Our target is an NYN domain-containing protein from the Asgard group.

Target sequence: MTDRVLNILRRQGKRVHCLFDGDLLEALSSSCIKLLMEQIEQIGSIRKNLVVFDHQLKPDEYELFISRGITPMIVPSDKDVYLALECLDVVYSQQTDVLCVGVNDESMLPILAKVREKSEILLISGTKNDAENYLPYVDYLITLKDLKENVN

Starting minibinder: MDERREAKKLIKMGLEYAVSGKAPDEFIRKFIKLAKGFISKLRNSQSEEVYEDFIEDIRELFREFFEED

Every structure and change in binding we discuss is computed by a model, not measured.

## Mutant 1: Q46→A

Put simply, Q46→A is predicted to make this binder stick more tightly. The glutamine, in a binder loop, only grazes target P76, and alanine has no lasting contact, so the contacts don't explain the gain. This mutant becomes the current lead.

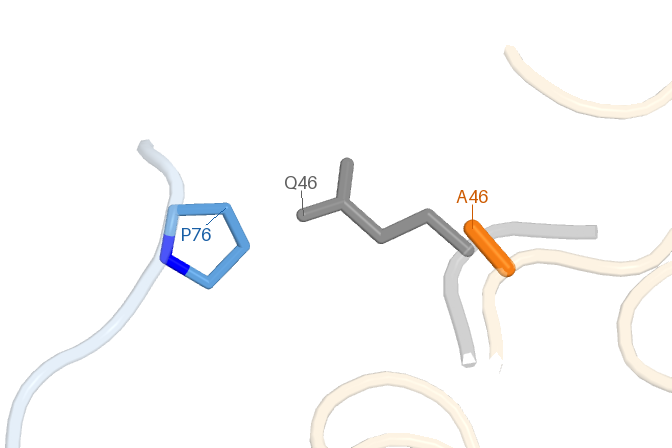
Q46→A near target P76, with the old side chain gray, the new one orange and target residues blue. Dashes in these pictures mark polar contacts in a single prediction; the discussion ignores those that don't recur across predictions.

## Mutant 2: L15→W

On this prediction, L15→W would make binding much weaker. The leucine, on binder helix 1, rests against target A84 and L85. With tryptophan, the model cannot place the binder reliably, perhaps because the double ring is too bulky there. We keep leucine.

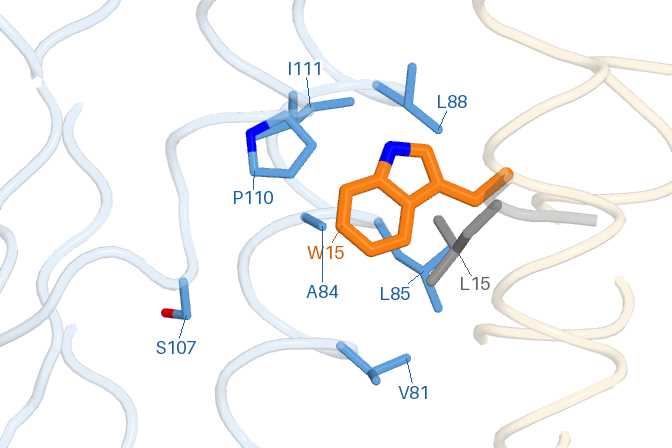
L15→W among target V81, A84, L85, L88 and I111.

## Mutant 3: I32→V

If the binder takes on I32→V, we expect its engagement to be badly impaired. On binder helix 2, isoleucine meets target L88 and D89, whereas valine meets L85 and D89. The whole binder shifts: its R43 and Y51 reach target D78, but its K8 loses that partner, and its L15 leaves target A84 and L85. The current lead stands.

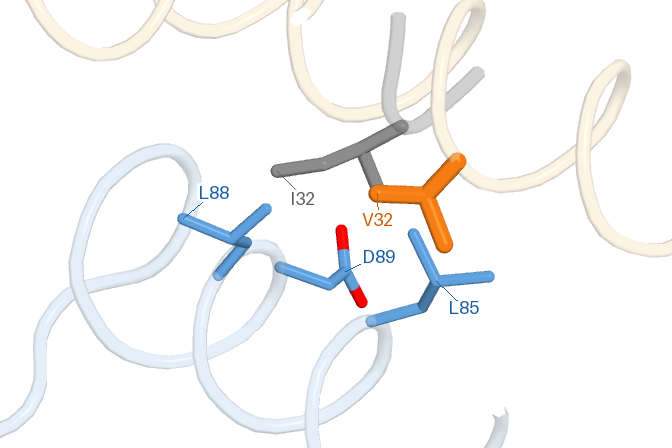
I32→V beside target L85, L88 and D89.

## Mutant 4: L15→M

L15→M makes the modelled binder stick less tightly. Methionine keeps target A84 and L85 and adds L88, while binder V19 loses target I111. Leucine's compact, branched shape may suit this hydrophobic patch better than either a flexible chain or a large ring, and it stays.

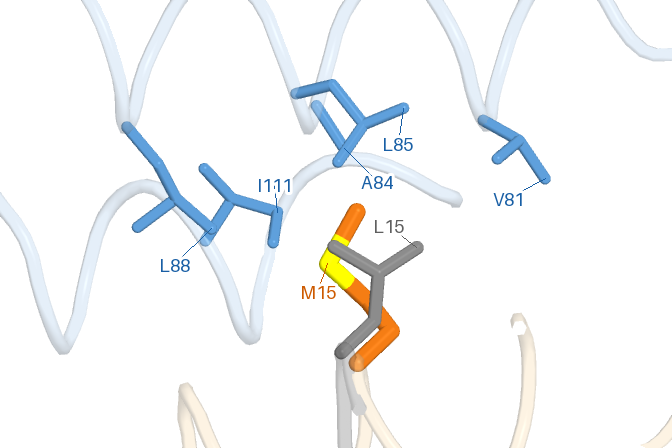
L15→M with target A84, L85, L88 and I111.

## Mutant 5: R43→A

On this prediction, R43→A would leave binding about the same. The arginine, on binder helix 2, lies against target M73, and alanine has no stable partner. That contact therefore seems dispensable, but we don't carry the substitution forward.

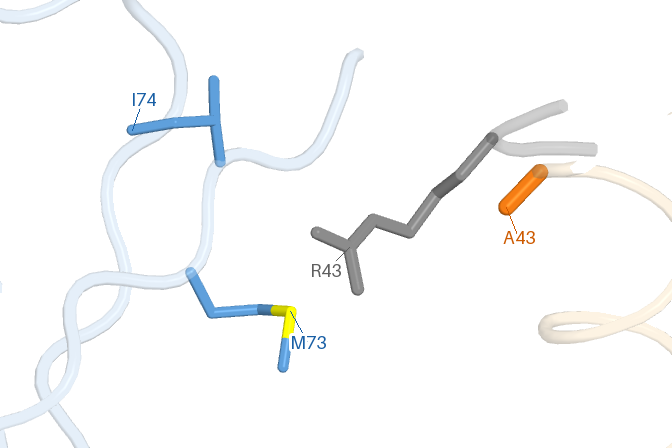
R43→A near target M73 and I74.

## Mutant 6: K8→R

With K8→R, the binder's predicted engagement is essentially preserved. Both side chains reach from helix 1 to form a salt bridge with target D78, and arginine also leans against it. Either positive residue appears to serve, and the current lead is unchanged.

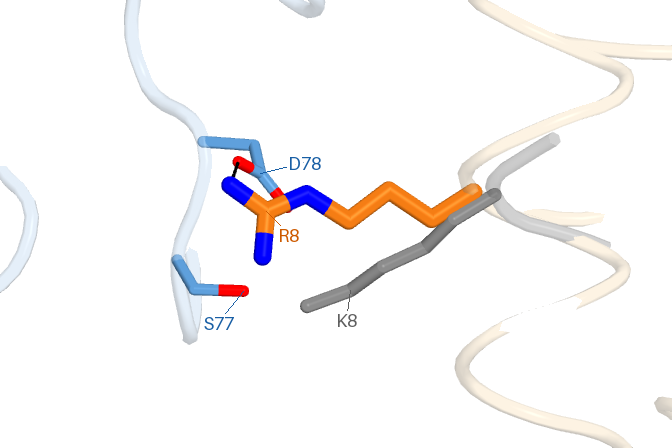
K8→R beside target S77 and D78.

## Mutant 7: F31→M

Put simply, F31→M is expected to loosen the binder's hold. Phenylalanine on helix 2 presses against target L85, while methionine finds no consistent contact. The binder moves, gaining contacts with target Y92 and Q94 but losing its own K8 salt bridge and L15 packing. The ring may help seat the binder, and we retain it.

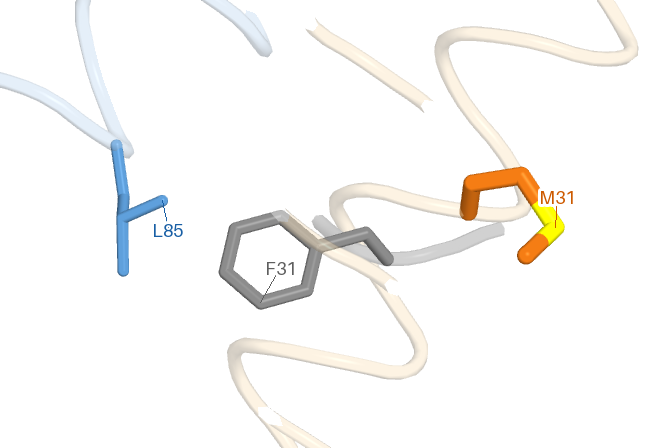
F31→M next to target L85.

## Mutant 8: I32→A

By the model's estimate, I32→A would make binding stronger. Alanine still touches target L88 and D89. Nearby, binder I28 gains target L88, and binder R29 trades a hydrogen bond to the target Y92 backbone for packing against Y92 and S93. Binder L15 loses target A84.

A small side chain may let helix 2 settle better, although valine's poor showing tells us there is no smooth trend with size. This is now the current lead.

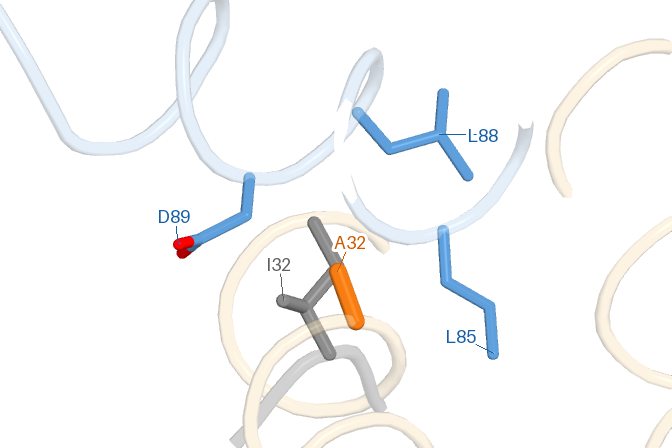
I32→A facing target L85, L88 and D89.

## Mutant 9: K36→E

If the binder takes on K36→E, its engagement is predicted to suffer severely. Although close to the target's positive K48, this helix 2 lysine forms salt bridges with target E86 and D89 and lies along Y82 and L85. Glutamate gives up those contacts and puts a negative charge beside two others, so repulsion probably adds to the loss. Lysine stays.

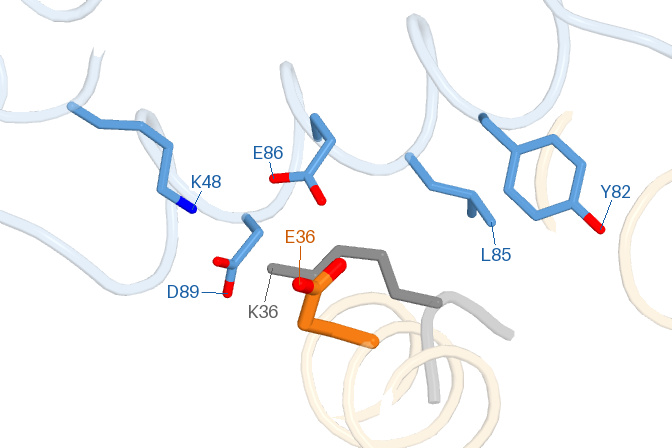
K36→E among target K48, Y82, L85, E86 and D89.

## Mutant 10: K8→R, F31→Y, I39→F and S47→T

Together, K8→R, F31→Y, I39→F and S47→T are predicted to make the binder stick more tightly. On helix 2, I39 touches target V75 and Y82, and the broader F39 adds D78, V81 and L85. Binder R8 keeps the salt bridge to target D78, binder Y31 keeps a ring on target L85, and loop position 47 still has no regular partner.

Elsewhere, binder K12 gains target D78 and V81, binder L15 swaps target L85 for V81, and binder V19 loses target P110. It is tempting to credit F39, but this mutant cannot separate the substitutions. All four enter the current lead.

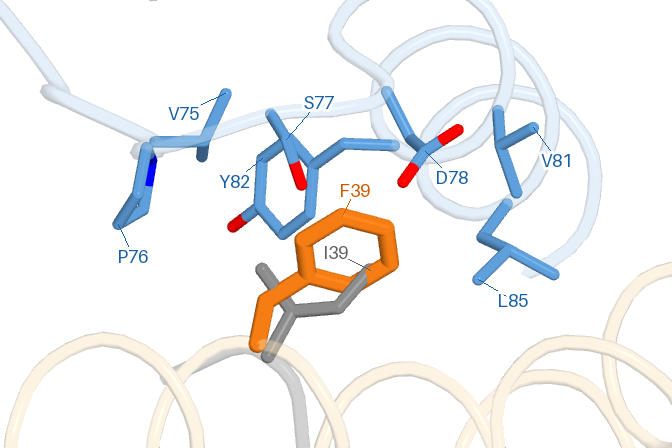
I39→F with target V75, D78, V81, Y82 and L85.

## Mutant 11: F39→L

On this prediction, F39→L would make binding weaker. Leucine holds target Y82 and L85 but no longer reaches V75, D78 or V81, and binder L42 comes off target P76. Here position 39 changes alone, which supports the idea that the ring's breadth matters. We keep phenylalanine.

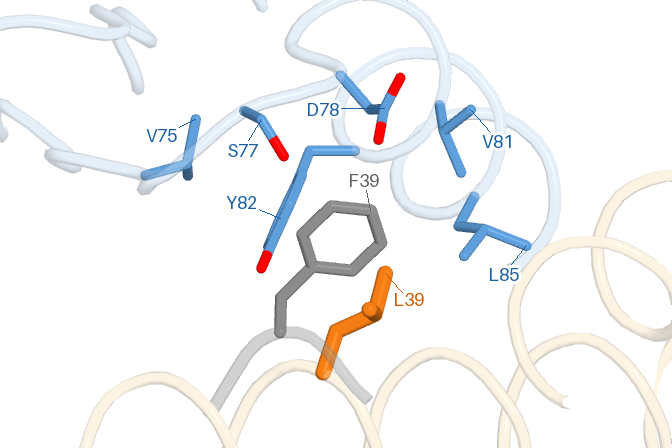
F39→L amid target V75, D78, V81, Y82 and L85.

## Mutant 12: I28→E, K33→E, K36→R and L42→Y

With I28→E, K33→E, K36→R and L42→Y, all on helix 2, we expect engagement to be greatly impaired. In the current lead, binder I28 sits against target L88 and Y92, and binder L42 against target P76. Both lysines pair with target D89, and binder K36 also with target E86.

The mutant has no trustworthy placement, so we cannot read its contacts. Glutamates facing a hydrophobic patch and an acidic one are plausible culprits, but no substitution is isolated, and none is kept.

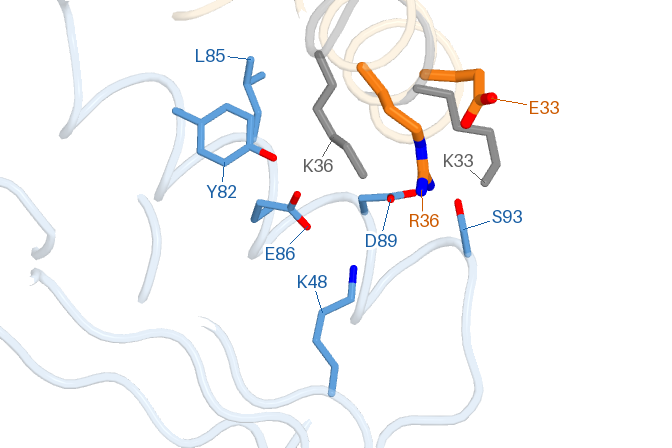
K36→R and K33→E, laid onto the earlier design's pose, near target K48, E86 and D89.

## Mutant 13: V19→I, A23→W, K33→N and K36→V

In the model, V19→I, A23→W, K33→N and K36→V make the binder stick less tightly. On helix 1, I19 keeps target I111 and exchanges K114 for P110. In the binder's loop, A23 brushes target K114, while W23 finds no steady partner.

On helix 2, N33 only skims target D89, and V36 touches target L85, E86 and D89 without lysine's salt bridges. Binder F39 also loses target V75, D78 and V81. Lost charge pairing may contribute, though we cannot apportion blame. The current lead stands.

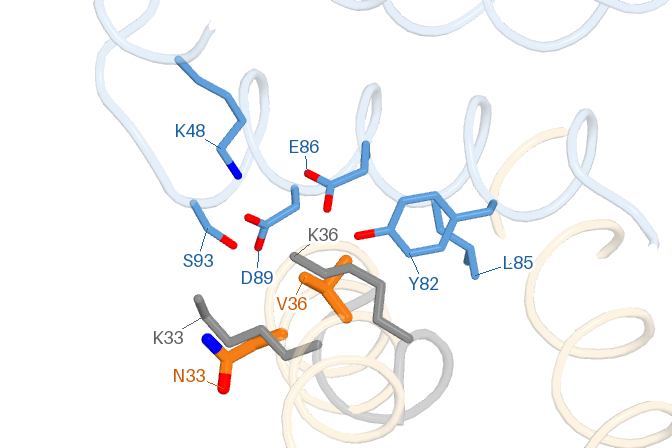
K36→V and K33→N near target L85, E86 and D89.

## Mutant 14: Y31→I

As computed, Y31→I would weaken binding. Tyrosine rests on target L85, which isoleucine scarcely reaches. Binder L15 and V19 regain contacts, but binder K12 loses target D78 and V81, and binder K36 loses target L85. As with methionine earlier, removing the ring seems costly, so tyrosine stays.

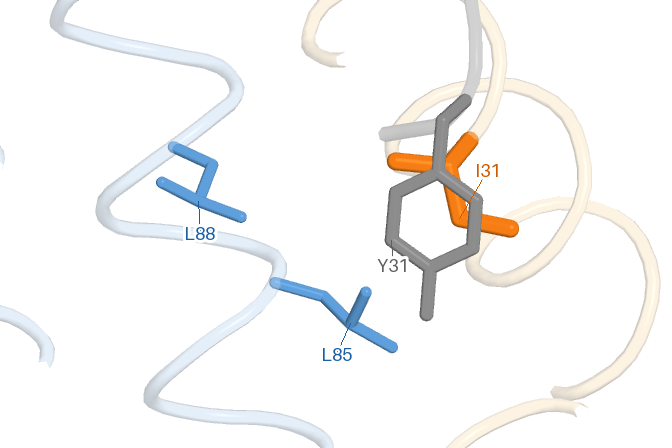
Y31→I beside target L85 and L88.

## Mutant 15: A32→I

If the binder takes on A32→I, its modelled engagement is impaired. Both residues touch target L88 and D89, so look at the neighbours: binder I28 loses target L88, and binder K36 loses its packing against target L85 and E86. Isoleucine may prop them away from the surface, consistent with mutant 8. We keep alanine.

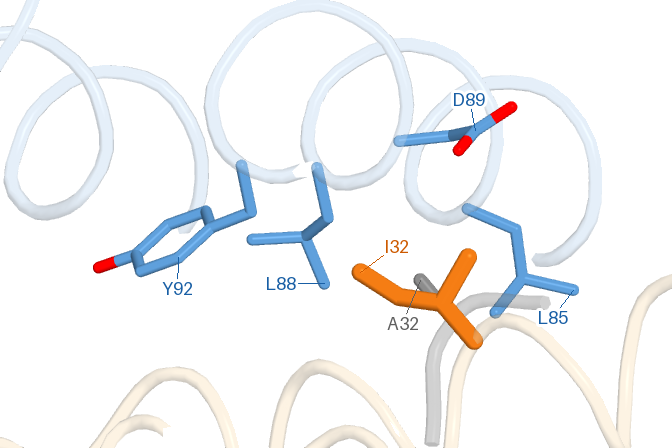
A32→I with target L85, L88, D89 and Y92.

## Mutant 16: A18→L

Put simply, A18→L is predicted to make this binder stick far less tightly. Alanine on helix 1 lightly touches target L88 and K114. Leucine packs against that L88, but binder K12 loses its salt bridge to target D78, binder V19 trades target K114 for P110, and binder K36 leaves target L85. The added bulk may disturb the wider fit, and alanine stays.

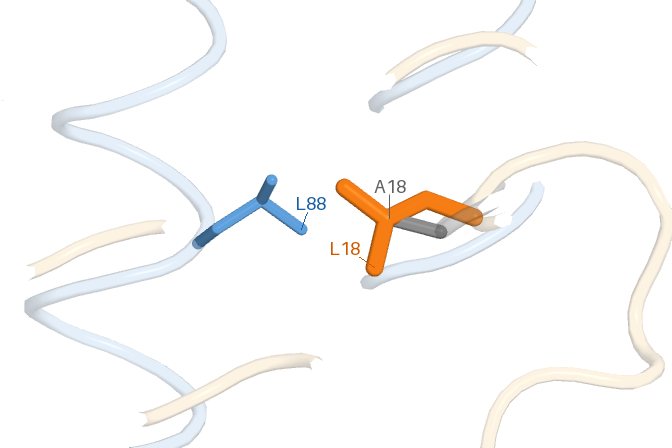
A18→L next to target L88.

## What this target wants

Our best design is mutant 10, which carries K8→R, F31→Y, I32→A, I39→F, Q46→A and S47→T. It is predicted to bind far better than the starting design, and the model is confident in its interface.

Final sequence: MDERREARKLIKMGLEYAVSGKAPDEFIRKYAKLAKGFFSKLRNSATEEVYEDFIEDIRELFREFFEED

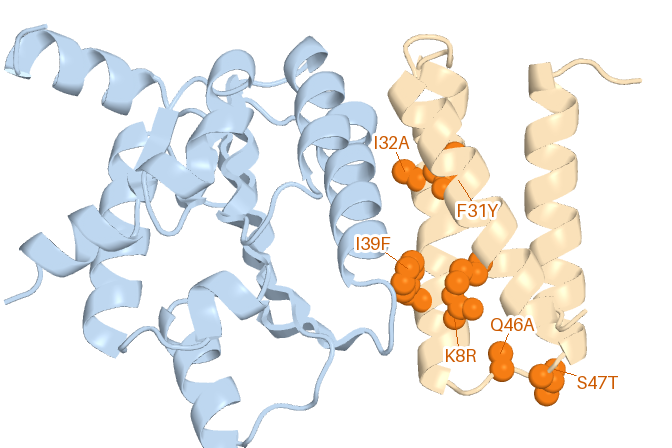
The final complex, with the target pale blue, the binder pale orange and side chains that differ from the start as orange spheres.

The predictions favor a binder that covers the hydrophobic face of the target helix running from V81 to Y92. On the binder, that means leucine at 15, an aromatic ring at 31 against target L85, and phenylalanine at 39 spanning target V75, V81, Y82 and L85. Binder V19, I28 and L42 extend the packing, though none is tested alone. Alanine is preferred at binder positions 18 and 32, both near target L88, and at 46 for reasons the contacts don't reveal.

The predictions also favor positive charge opposite the target's acids, most clearly binder K36 facing target E86 and D89. Lysine or arginine at binder position 8 pairs with target D78, and the binder's K12 and K33 add further salt bridges.

So, going by these models, avoid a negative charge at 36, swapping the ring at 31 or 39 for an aliphatic chain, tryptophan or methionine at 15, and branched side chains at 18 or 32.